The target was a bacterial four helix bundle protein, or possibly one domain of it, with this sequence: MSESLVYKKAFHFSIDIVNFYKTLLKDKKEYILSKQLLRCGTSVGANIKEALDAQSKPDFLSKMNIALKEASEVEYWLDLLKSIDYLDEKLYRDLMSQCIELNRMLSAIVKTVKCQVKQIKDFS

The starting binder was an antibody Fv: VH: EVKLDETGGGLVQPGRPMKLSCVASGFTFSKTMMNWVRQSPEKGLEWVAQIWTKKYDLETYYSDSVKGRFTISRDDSKSSVYLQMNNLRAEDMGIYYCTSDRGVLEYWGQGTLVTVSA VL: DVVMTQTPLSLPVSLGDQASISCRSSQSIDNGNGWNFLHWYLQKPGQSPKLLIYKVSKRASGVPDRFSGSGSGTDFTLKISRVEAEDLGVYFCSQDRFVIITFGGGTKLEIK

Here is the predicted structure of the unmutated complex.
């Protein structure tokens, strides 16, 4: 249930990233930095989807940690684009807030699964 | 402008219930997680409860100190969040704030005082 | 629960001085990738807390650039480069890496 909710949130985030990418292409004629944001922003949801389909807890953790890494990279690109005035304050706060929310949700899930894996090792 | 207005505090005897309300404006309430945080001289700031949005099944979380006694709820049609507090104890005394949460506790109300006294 | 410890409890300063406040967590609040879930709040006398800095170093809207935050893992610092009278109050750090949110005990910034 909570894993399904984080995927839904990440999918919505991907939609917002794609829409922002389109405005950079059209309004700013920016083609290089926008692709970097697009890749990492949409990869968050893609890796969560892979984690949901994982066959083992170690594989699940691997994909969730990649999603966390991608979400951390999103912050860098959002900060950069804001610094060069390609991203206004209102949209920056909205995208950054979604990124922070995703990071919190993913971190809680990863902690729970890591505790489960540690308990298994302790019993072996 | 963002406003959060807590009401419902007051004097209550130990073991009795009390319900707090918070009316929000100036942001899209239905897209925003909400929290209650309390403040006392003894314990400082203490997170109490969190409620997620309807889109995320209204998931709720509670601090261990209030779990089983307090219930957080929301009514998006009234842009309101509530805290039902049952079996109040002396350690529950303090100023209760509702806060907006979009990844961080961004906006806080002015608070409502809860006094627990015999 | 993650315990947040602030030092000092009280920080007397003269106007125009630099101030530095420390916040230490009982366990790492890094997400494993350099993302730290650390925030700072200022509570002015008679007011509720107000977000000052989020995610270690990002200033909230309207916060002057004399405020800066730094740190990672378990050790975090808030600095005020030139203290003004409007900066007086109690500063709180918080973490929200997990579902449970915890706060530091506060640091009172006051004029000598």
């Amino acid at each position: 249930m909570s894993e399904s909710l984080v995927y839904k949130k990440a999918f919505h985030f991907s939609i917002d990233i794609v829409n922002f990418y389109k405005t950079l292409l059209k309004d700013k004629k920016e083609y290089i930095l926008s692709k970097q944001l697009l890749r990492c922003g949409t990869s968050v949801g893609a890796n969560i989807k892979e984690a949901l389909d994982a066959q083992s807890k170690p594989d699940f953790l691997s994909k969730m940690n990649i999603a966390l890494k991608e979400a951390s990279e999103v912050e860098y690109w959002l900060d950069l684009l804001k610094s060069i005035d390609y991203l206004d304050e209102k949209l920056y706060r909205d995208l950054m807030s979604q990124c922070i929310e995703l990071n919190r949700m993913l971190s809680a899930i990863v902690k729970t699964v890591k505790c489960q894996v540690k308990q298994i090792k302790d019993f072996s | 402008e963002v406003k959060l207005d807590e009401t419902g505090g007051g004097l209550v005897q130990p073991g009795r219930p009390m319900k707090l309300s918070c009316v929000a404006s100036g942001f899209t309430f239905s897209k925003t997680m909400m929290n209650w945080v309390r403040q006392s001289p003894e314990k400082g700031l203490e997170w109490v409860a969190q409620i997620w949005t309807k889109k995320y099944d209204l998931e709720t979380y509670y601090s261990d100190s209030v779990k089983g006694r307090f219930t957080i709820s929301r009514d998006d049609s009234k842009s309101s969040v509530y805290l039902q507090m049952n079996n109040l104890r002396a350690e529950d005394m303090g100023i209760y704030y509702c806060t907006s949460d979009r990844g961080v506790l961004e906006y806080w109300g002015q608070g409502t005082l809860v006094t627990v006294s015999a | 629960d993650v315990v947040m410890t602030q030092t000092p409890l009280s920080l007397p300063v003269s106007l125009g001085d630099q101030a530095s406040i420390s916040c230490r967590s009982s366990q790492s609040i890094d997400n494993g990738n350099g993302w730290n879930f650390l925030h700072w709040y200022l509570q002015k006398p008679g007011q509720s807390p107000k977000l000052l800095i989020y995610k270690v170093s990002k200033r909230a809207s309207g916060v002057p650039d004399r405020f800066s935050g730094s740190g990672s893992g378990t050790d975090f610092t808030l600095k005020i480069s030139r203290v003004e009278a409007e900066d007086l109050g109690v500063y709180f750090c918080s973490q929200d890496r997990f579902v449970i949110i915890t706060f530091g005990g506060g640091t009172k910034l006051e004029i000598k």

All structures and binding outcomes here came from computational prediction, and none was measured experimentally. Numbering is sequential along each chain rather than by an antibody scheme. Binder residues are marked VH or VL, and unmarked residues are the target's.

The site was a helical surface with many charges. VL lay across Ser72, Glu75, Ile100 and Asn103 and reached out to Lys111, while CDR-H2 covered Leu5, Lys9 and His12. CDR-H3 formed salt bridges with Arg93 and Asp94, and each chain offered an aspartate to Arg104.

## Candidate 1: VL p.Tyr54Trp

The framework substitution VL p.Tyr54Trp made the modelled interaction stronger than in the starting design. Tyrosine had hydrogen-bonded to Arg93 and rested against Arg93 and Ile100. Tryptophan gave up that bond but extended the packing to Tyr92 and Met96, suggesting that a broader ring suited this partly hydrophobic patch. Elsewhere, VH Asp57 gained a salt bridge with Lys8, and the backbone hydrogen bonds of CDR-H3 rearranged. This candidate became the current lead.

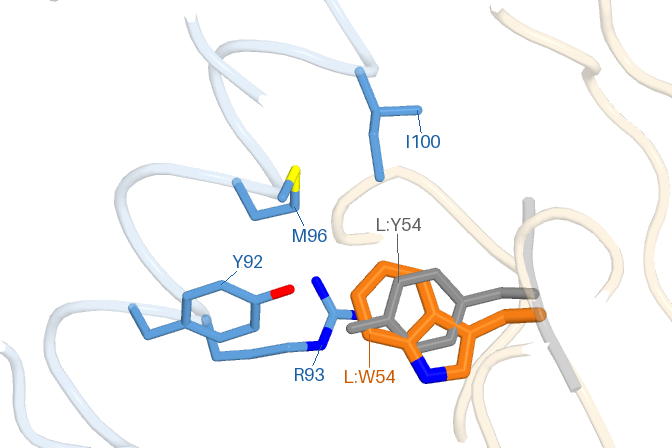
VL p.Tyr54Trp, with the old side chain in gray, the new one in orange, and target Tyr92, Arg93, Met96 and Ile100 in blue. These views use one predicted model apiece and draw its polar contacts as dashes; a bond that most other predictions lack is treated as absent in the text.

## Candidate 2: VL p.Phe98Trp

With VL p.Phe98Trp in CDR-L3, the modelled interaction became much weaker, and the lead was retained. Both rings lay against Ser107, Ala108 and Lys111, but neighbouring VL Val99 lost its contact with Arg104. The larger ring may have nudged the loop, although the contacts hardly explained so large a drop.

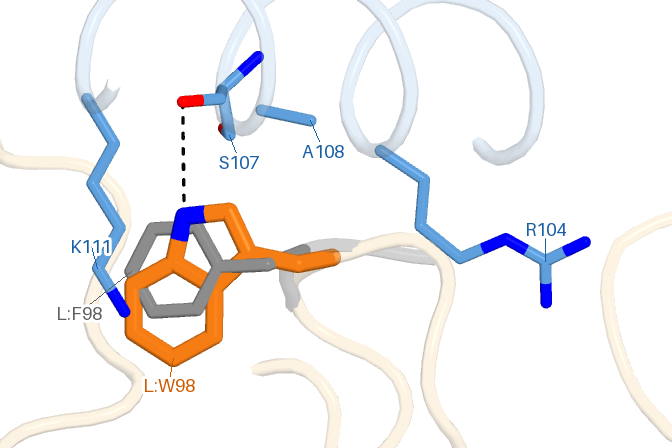
VL p.Phe98Trp beside target Arg104, Ser107, Ala108 and Lys111.

## Candidate 3: VL p.Trp35Tyr and VL p.Asp96Gly

Pairing VL p.Trp35Tyr in CDR-L1 with VL p.Asp96Gly in CDR-L3 greatly weakened the modelled interaction. Tryptophan had spanned Ser72, Glu75, Cys99, Ile100 and Asn103, whereas tyrosine reached only Glu75, to which it hydrogen-bonded. Glycine replaced the aspartate's salt bridge and packing at Arg104 with a backbone hydrogen bond. Either loss could have been responsible, and neither substitution was kept.

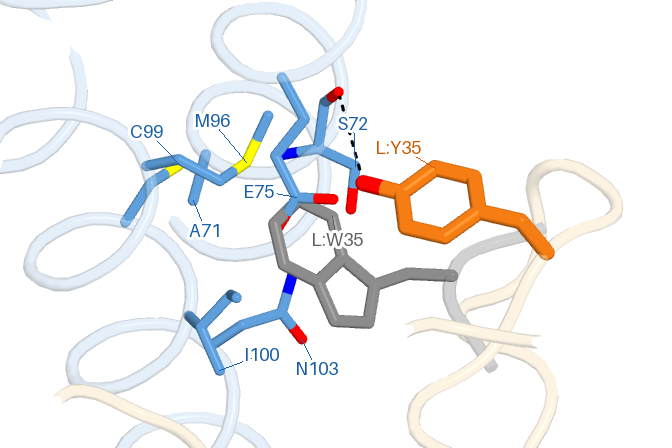
VL p.Trp35Tyr among target residues including Ser72, Glu75, Cys99, Ile100 and Asn103.

## Candidate 4: VH p.Gly103Ala

VH p.Gly103Ala added a methyl group to CDR-H3 and left the modelled interaction far weaker than the current lead's. Alanine preserved the backbone hydrogen bond to Glu101 and added packing against Ser97 and Ile100. However, VH Arg102 lost its salt bridge with Asp94, and VL Trp54 lost Met96. Even this small side chain seemed to disturb its surroundings, so glycine stayed.

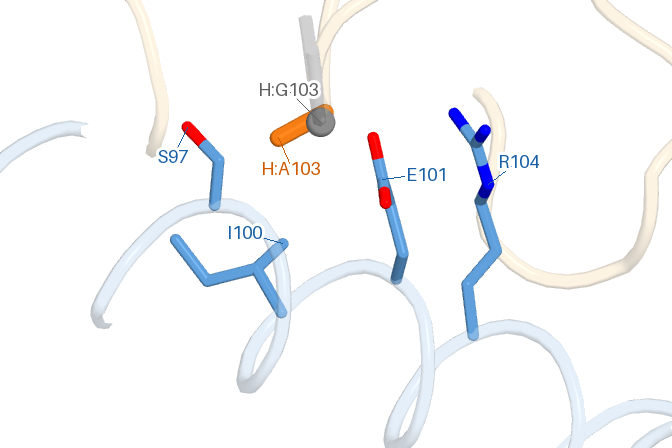
VH p.Gly103Ala with target Ser97, Ile100, Glu101 and Arg104.

## Candidate 5: VH p.Gly103Trp and VL p.Val99Glu

VH p.Gly103Trp in CDR-H3 and VL p.Val99Glu in CDR-L3 together made the modelled interaction much weaker, and both were discarded. In the lead, the glycine backbone bonded to Glu101, and the valine touched Met1 and Arg104. The candidate could not be placed reliably, so its contacts were unknown. Crowding by tryptophan was plausible, but the glutamate's effect could not be separated.

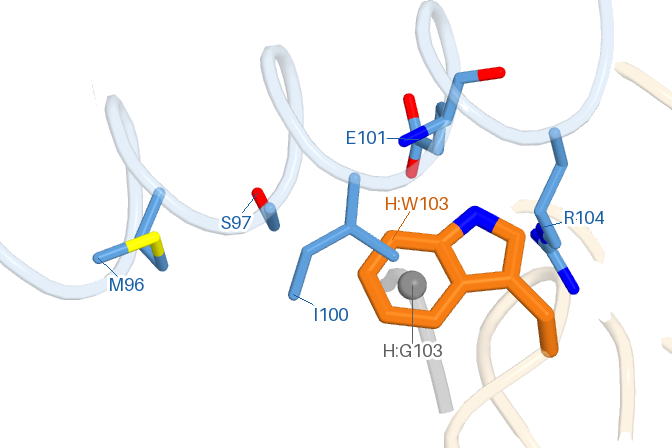
VH p.Gly103Trp overlaid on the lead's pose, near target Met96, Ser97, Ile100, Glu101 and Arg104.

## Candidate 6: VL p.Arg97Ile

After VL p.Arg97Ile in CDR-L3, the modelled interaction was weaker, and the lead stood. Arginine had only grazed Asn103, Arg104 and Ser107, and isoleucine was similarly peripheral. On either side, VL Phe98 lost Ala108 and, one residue further on, VL Val99 lost Arg104. The cost may therefore have been indirect, with the branched side chain altering the loop's shape.

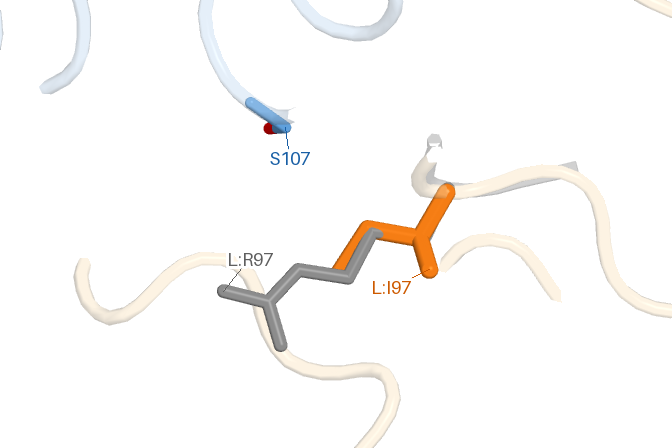
VL p.Arg97Ile next to target Ser107.

## Candidate 7: VL p.Phe98Leu

Removing the CDR-L3 ring with VL p.Phe98Leu sharply weakened the modelled interaction. Phenylalanine had covered Ser107, Ala108 and Lys111, while the leucine variant had no dependable pose. Since tryptophan had also fared poorly, the position appeared to need phenylalanine's size and flat shape as well as its hydrophobicity. The lead was unchanged.

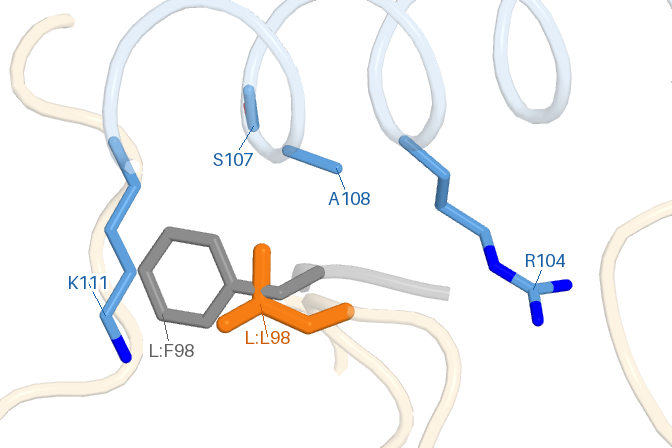
VL p.Phe98Leu with target Arg104, Ser107, Ala108 and Lys111.

## Candidate 8: VH p.Tyr56Thr and VL p.Lys55Asn

This candidate combined VH p.Tyr56Thr in CDR-H2 with VL p.Lys55Asn in CDR-L2, and its modelled interaction was far weaker. Tyrosine had lain along Leu5, Lys8, Lys9 and His12, but threonine held only Leu5. Asparagine forfeited the lysine's salt bridge with Glu75 and merely brushed Ile100. Packing and a charge pair vanished together, leaving their separate costs unclear. Both substitutions were dropped.

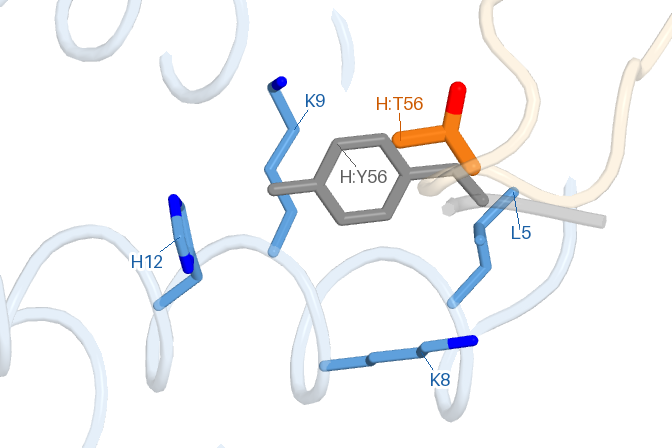
VH p.Tyr56Thr alongside target Leu5, Lys8, Lys9 and His12.

## Candidate 9: VH p.Tyr56Met

Tried alone, VH p.Tyr56Met gave a much weaker modelled interaction and was not adopted. Of the tyrosine's partners, methionine retained only Lys9. Elsewhere, VH Trp52 lost its own contact with Lys9, and VL Asn31 lost its hydrogen bond to Asn103. A flexible chain apparently could not cover this helical face as a broad ring did.

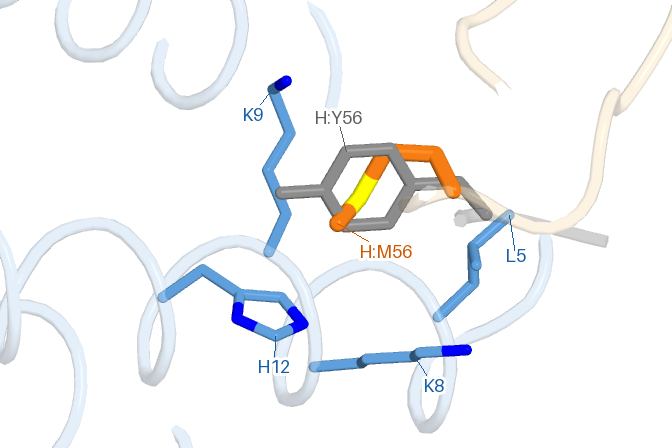
VH p.Tyr56Met facing target Leu5, Lys8, Lys9 and His12.

## Candidate 10: VH p.Tyr56Trp and VH p.Asp101Leu

When VH p.Tyr56Trp in CDR-H2 was joined by VH p.Asp101Leu in CDR-H3, the modelled interaction grew stronger. Tryptophan maintained the packing on Leu5, Lys8, Lys9 and His12, and adjacent VH Lys55 gained a hydrogen bond to His12. The aspartate had bridged to Arg104 but also sat near the like charge of target Glu101, whereas leucine scarcely met either. Relief of that repulsion, the larger ring, or both may have helped. The pair was carried forward as the current lead.

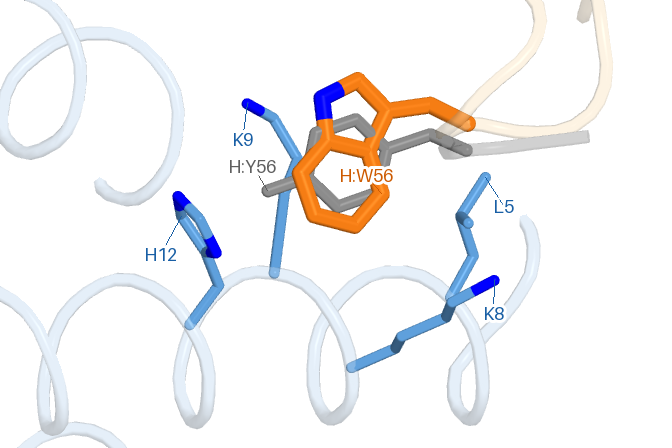
VH p.Tyr56Trp with target Leu5, Lys8, Lys9 and His12.

## Candidate 11: VH p.Trp52Leu and VL p.Asp96Pro

VH p.Trp52Leu in CDR-H2 plus VL p.Asp96Pro in CDR-L3 weakened the modelled interaction by a wide margin. The tryptophan had contacted Met1, Leu5 and Met105, and the aspartate had held Arg104 through a salt bridge and a backbone hydrogen bond. No trustworthy pose emerged. Leucine's smaller surface and proline's rigid, uncharged ring were both possible causes, and the lead stayed in place.

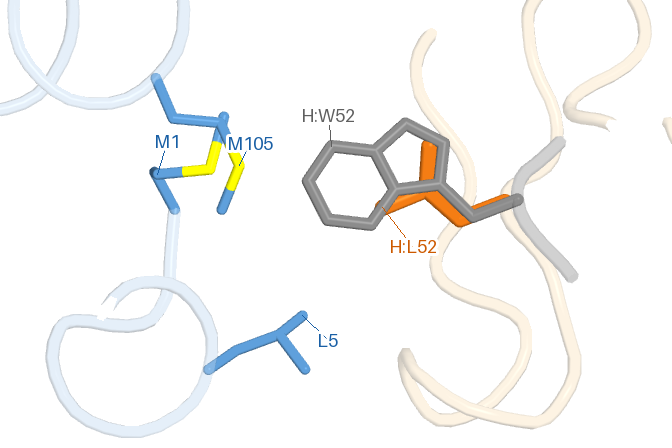
VH p.Trp52Leu superimposed on the lead's pose, with target Met1, Leu5 and Met105.

## Candidate 12: VL p.Arg97Asp

Reversing a CDR-L3 charge with VL p.Arg97Asp left the modelled interaction essentially unchanged. Arginine had skimmed Arg104 and Ser107, and aspartate only skimmed Lys111, while hydrogen bonds in CDR-L1 traded partners. Charge seemed to matter little at this marginal position. The lead kept its arginine.

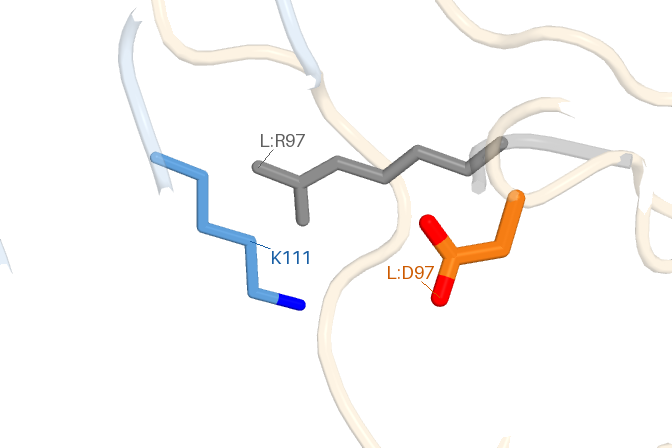
VL p.Arg97Asp near target Lys111, with the earlier binder laid onto the new pose.

## Candidate 13: VL p.Asp96Gln and VL p.Phe98Gln

Two CDR-L3 substitutions, VL p.Asp96Gln and VL p.Phe98Gln, produced a far weaker modelled interaction and were set aside. They removed the charge that paired with Arg104 and the ring that rested on Ser107 and Lys111. Neutral, polar glutamine was probably a poor stand-in for one or both, though the pose was too uncertain to show which.

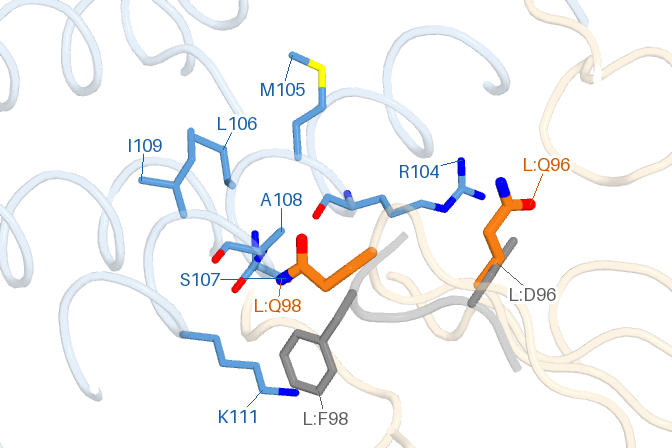
VL p.Phe98Gln and VL p.Asp96Gln on the lead's pose, with target residues including Arg104, Ser107, Ala108 and Lys111.

## Candidate 14: VL p.Phe37Met and VL p.Arg97Met

With VL p.Phe37Met in CDR-L1 and VL p.Arg97Met in CDR-L3, the modelled interaction became much weaker. Phenylalanine had pressed against Asn103 and Arg104, while arginine had made only glancing contact. The candidate lacked a reliable pose, so contacts could not explain the result or assign it to either methionine. Neither was retained.

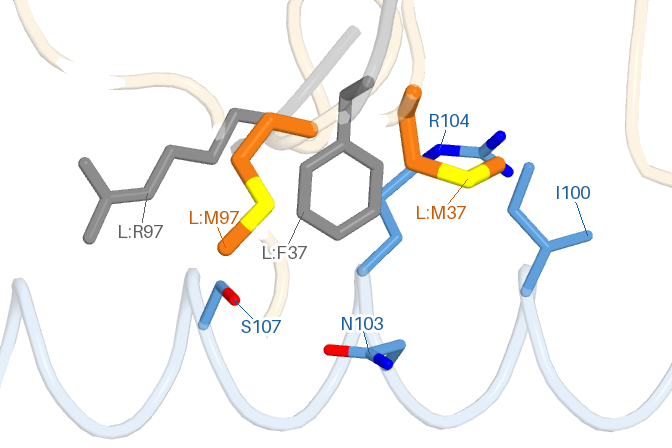
VL p.Phe37Met and VL p.Arg97Met overlaid on the lead's pose, with target Ile100, Asn103, Arg104 and Ser107.

## Candidate 15: VH p.Met33Glu and VL p.Phe37Leu

Combining VH p.Met33Glu in CDR-H1 with VL p.Phe37Leu in CDR-L1 strengthened the modelled interaction. Methionine had hardly reached Lys9 and Glu101. Glutamate formed a salt bridge with Lys9, although it also brought a like charge near Glu101. Leucine packed against hydrophobic Ile100 in place of the phenylalanine's Asn103 and Arg104, and VL Trp35 gained a hydrogen bond to Glu75. The new charge pair, the shifted packing, or both could have accounted for the gain. This candidate became the current lead.

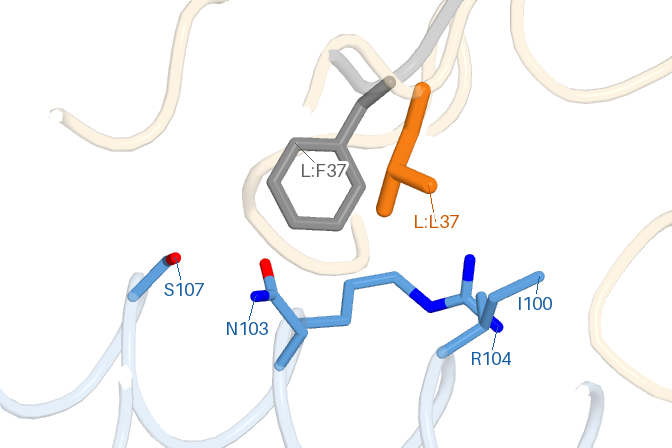
VL p.Phe37Leu beside target Ile100, Asn103, Arg104 and Ser107.

## Candidate 16: VH p.Glu106Arg

The CDR-H3 charge reversal VH p.Glu106Arg made the modelled interaction far weaker. Glutamate had formed a salt bridge with Arg93, and arginine would presumably have turned that attraction into repulsion. No dependable pose was available to confirm this. The glutamate stayed.

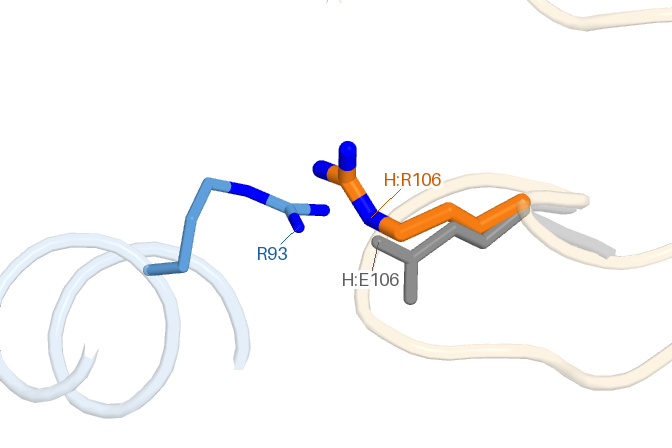
VH p.Glu106Arg placed on the lead's pose, next to target Arg93.

## Candidate 17: VH p.Leu101Tyr and VH p.Gly103Arg

Introducing VH p.Leu101Tyr and VH p.Gly103Arg into CDR-H3 greatly weakened the modelled interaction, and the lead was kept. The leucine had only brushed target Glu101 and Arg104, whereas the glycine made backbone hydrogen bonds to both. The new contacts could not be established. Every replacement of VH Gly103 had fared badly, which suggested a lack of room, though tyrosine may have contributed here.

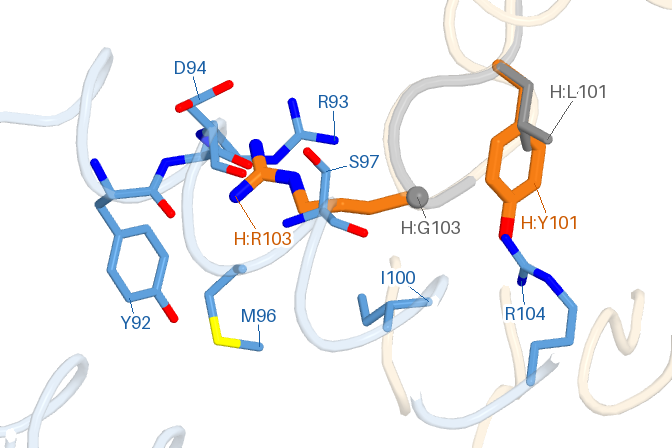
VH p.Gly103Arg and VH p.Leu101Tyr on the lead's pose, with target residues including Arg93, Asp94, Ser97, Ile100 and Arg104.

## The final design

Candidate 15 was the best overall: VH: EVKLDETGGGLVQPGRPMKLSCVASGFTFSKTEMNWVRQSPEKGLEWVAQIWTKKWDLETYYSDSVKGRFTISRDDSKSSVYLQMNNLRAEDMGIYYCTSLRGVLEYWGQGTLVTVSA VL: DVVMTQTPLSLPVSLGDQASISCRSSQSIDNGNGWNLLHWYLQKPGQSPKLLIWKVSKRASGVPDRFSGSGSGTDFTLKISRVEAEDLGVYFCSQDRFVIITFGGGTKLEIK

It carried VH p.Met33Glu, VH p.Tyr56Trp, VH p.Asp101Leu, VL p.Phe37Leu and VL p.Tyr54Trp. Its modelled interaction was much stronger than the starting design's, and its interface was predicted with confidence.

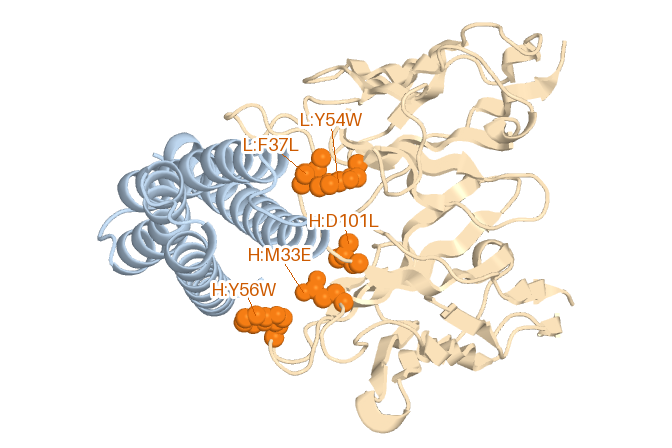
The whole final complex, with the target in pale blue, the binder in pale orange, and side chains that differ from the start as orange spheres.

## What this target wanted

The predictions favored broad aromatic side chains against the helices: VL Trp54 over Tyr92, Arg93, Met96 and Ile100, VL Trp35 between Ser72 and Asn103, and VH Trp52 with a tryptophan or tyrosine at VH position 56 around Leu5 and Lys9. Of the retained substitutions, only VL Trp54 was shown to help on its own.

They also favored complementary charges around that packing. VH Glu33 met Lys9, VH Glu106 met Arg93, and VL Asp96 met Arg104. Among the basic residues, VH Arg102 met Asp94, and VL Lys55 and VL Lys58 served the acidic patch of Glu75 and Asp79. Leucine was accommodated at VH position 101, where aspartate had faced a like charge, and at VL position 37 beside Ile100.

The changes to avoid, by these predictions, were adding a side chain at VH Gly103, exchanging VL Phe98 for something larger or non-aromatic, removing the ring at VH position 56, and placing a positive charge at VH position 106. Designs that gave up VL Trp35, VL Lys55, VL Asp96 or VH Trp52 also had much weaker modelled interactions, although each carried a second substitution.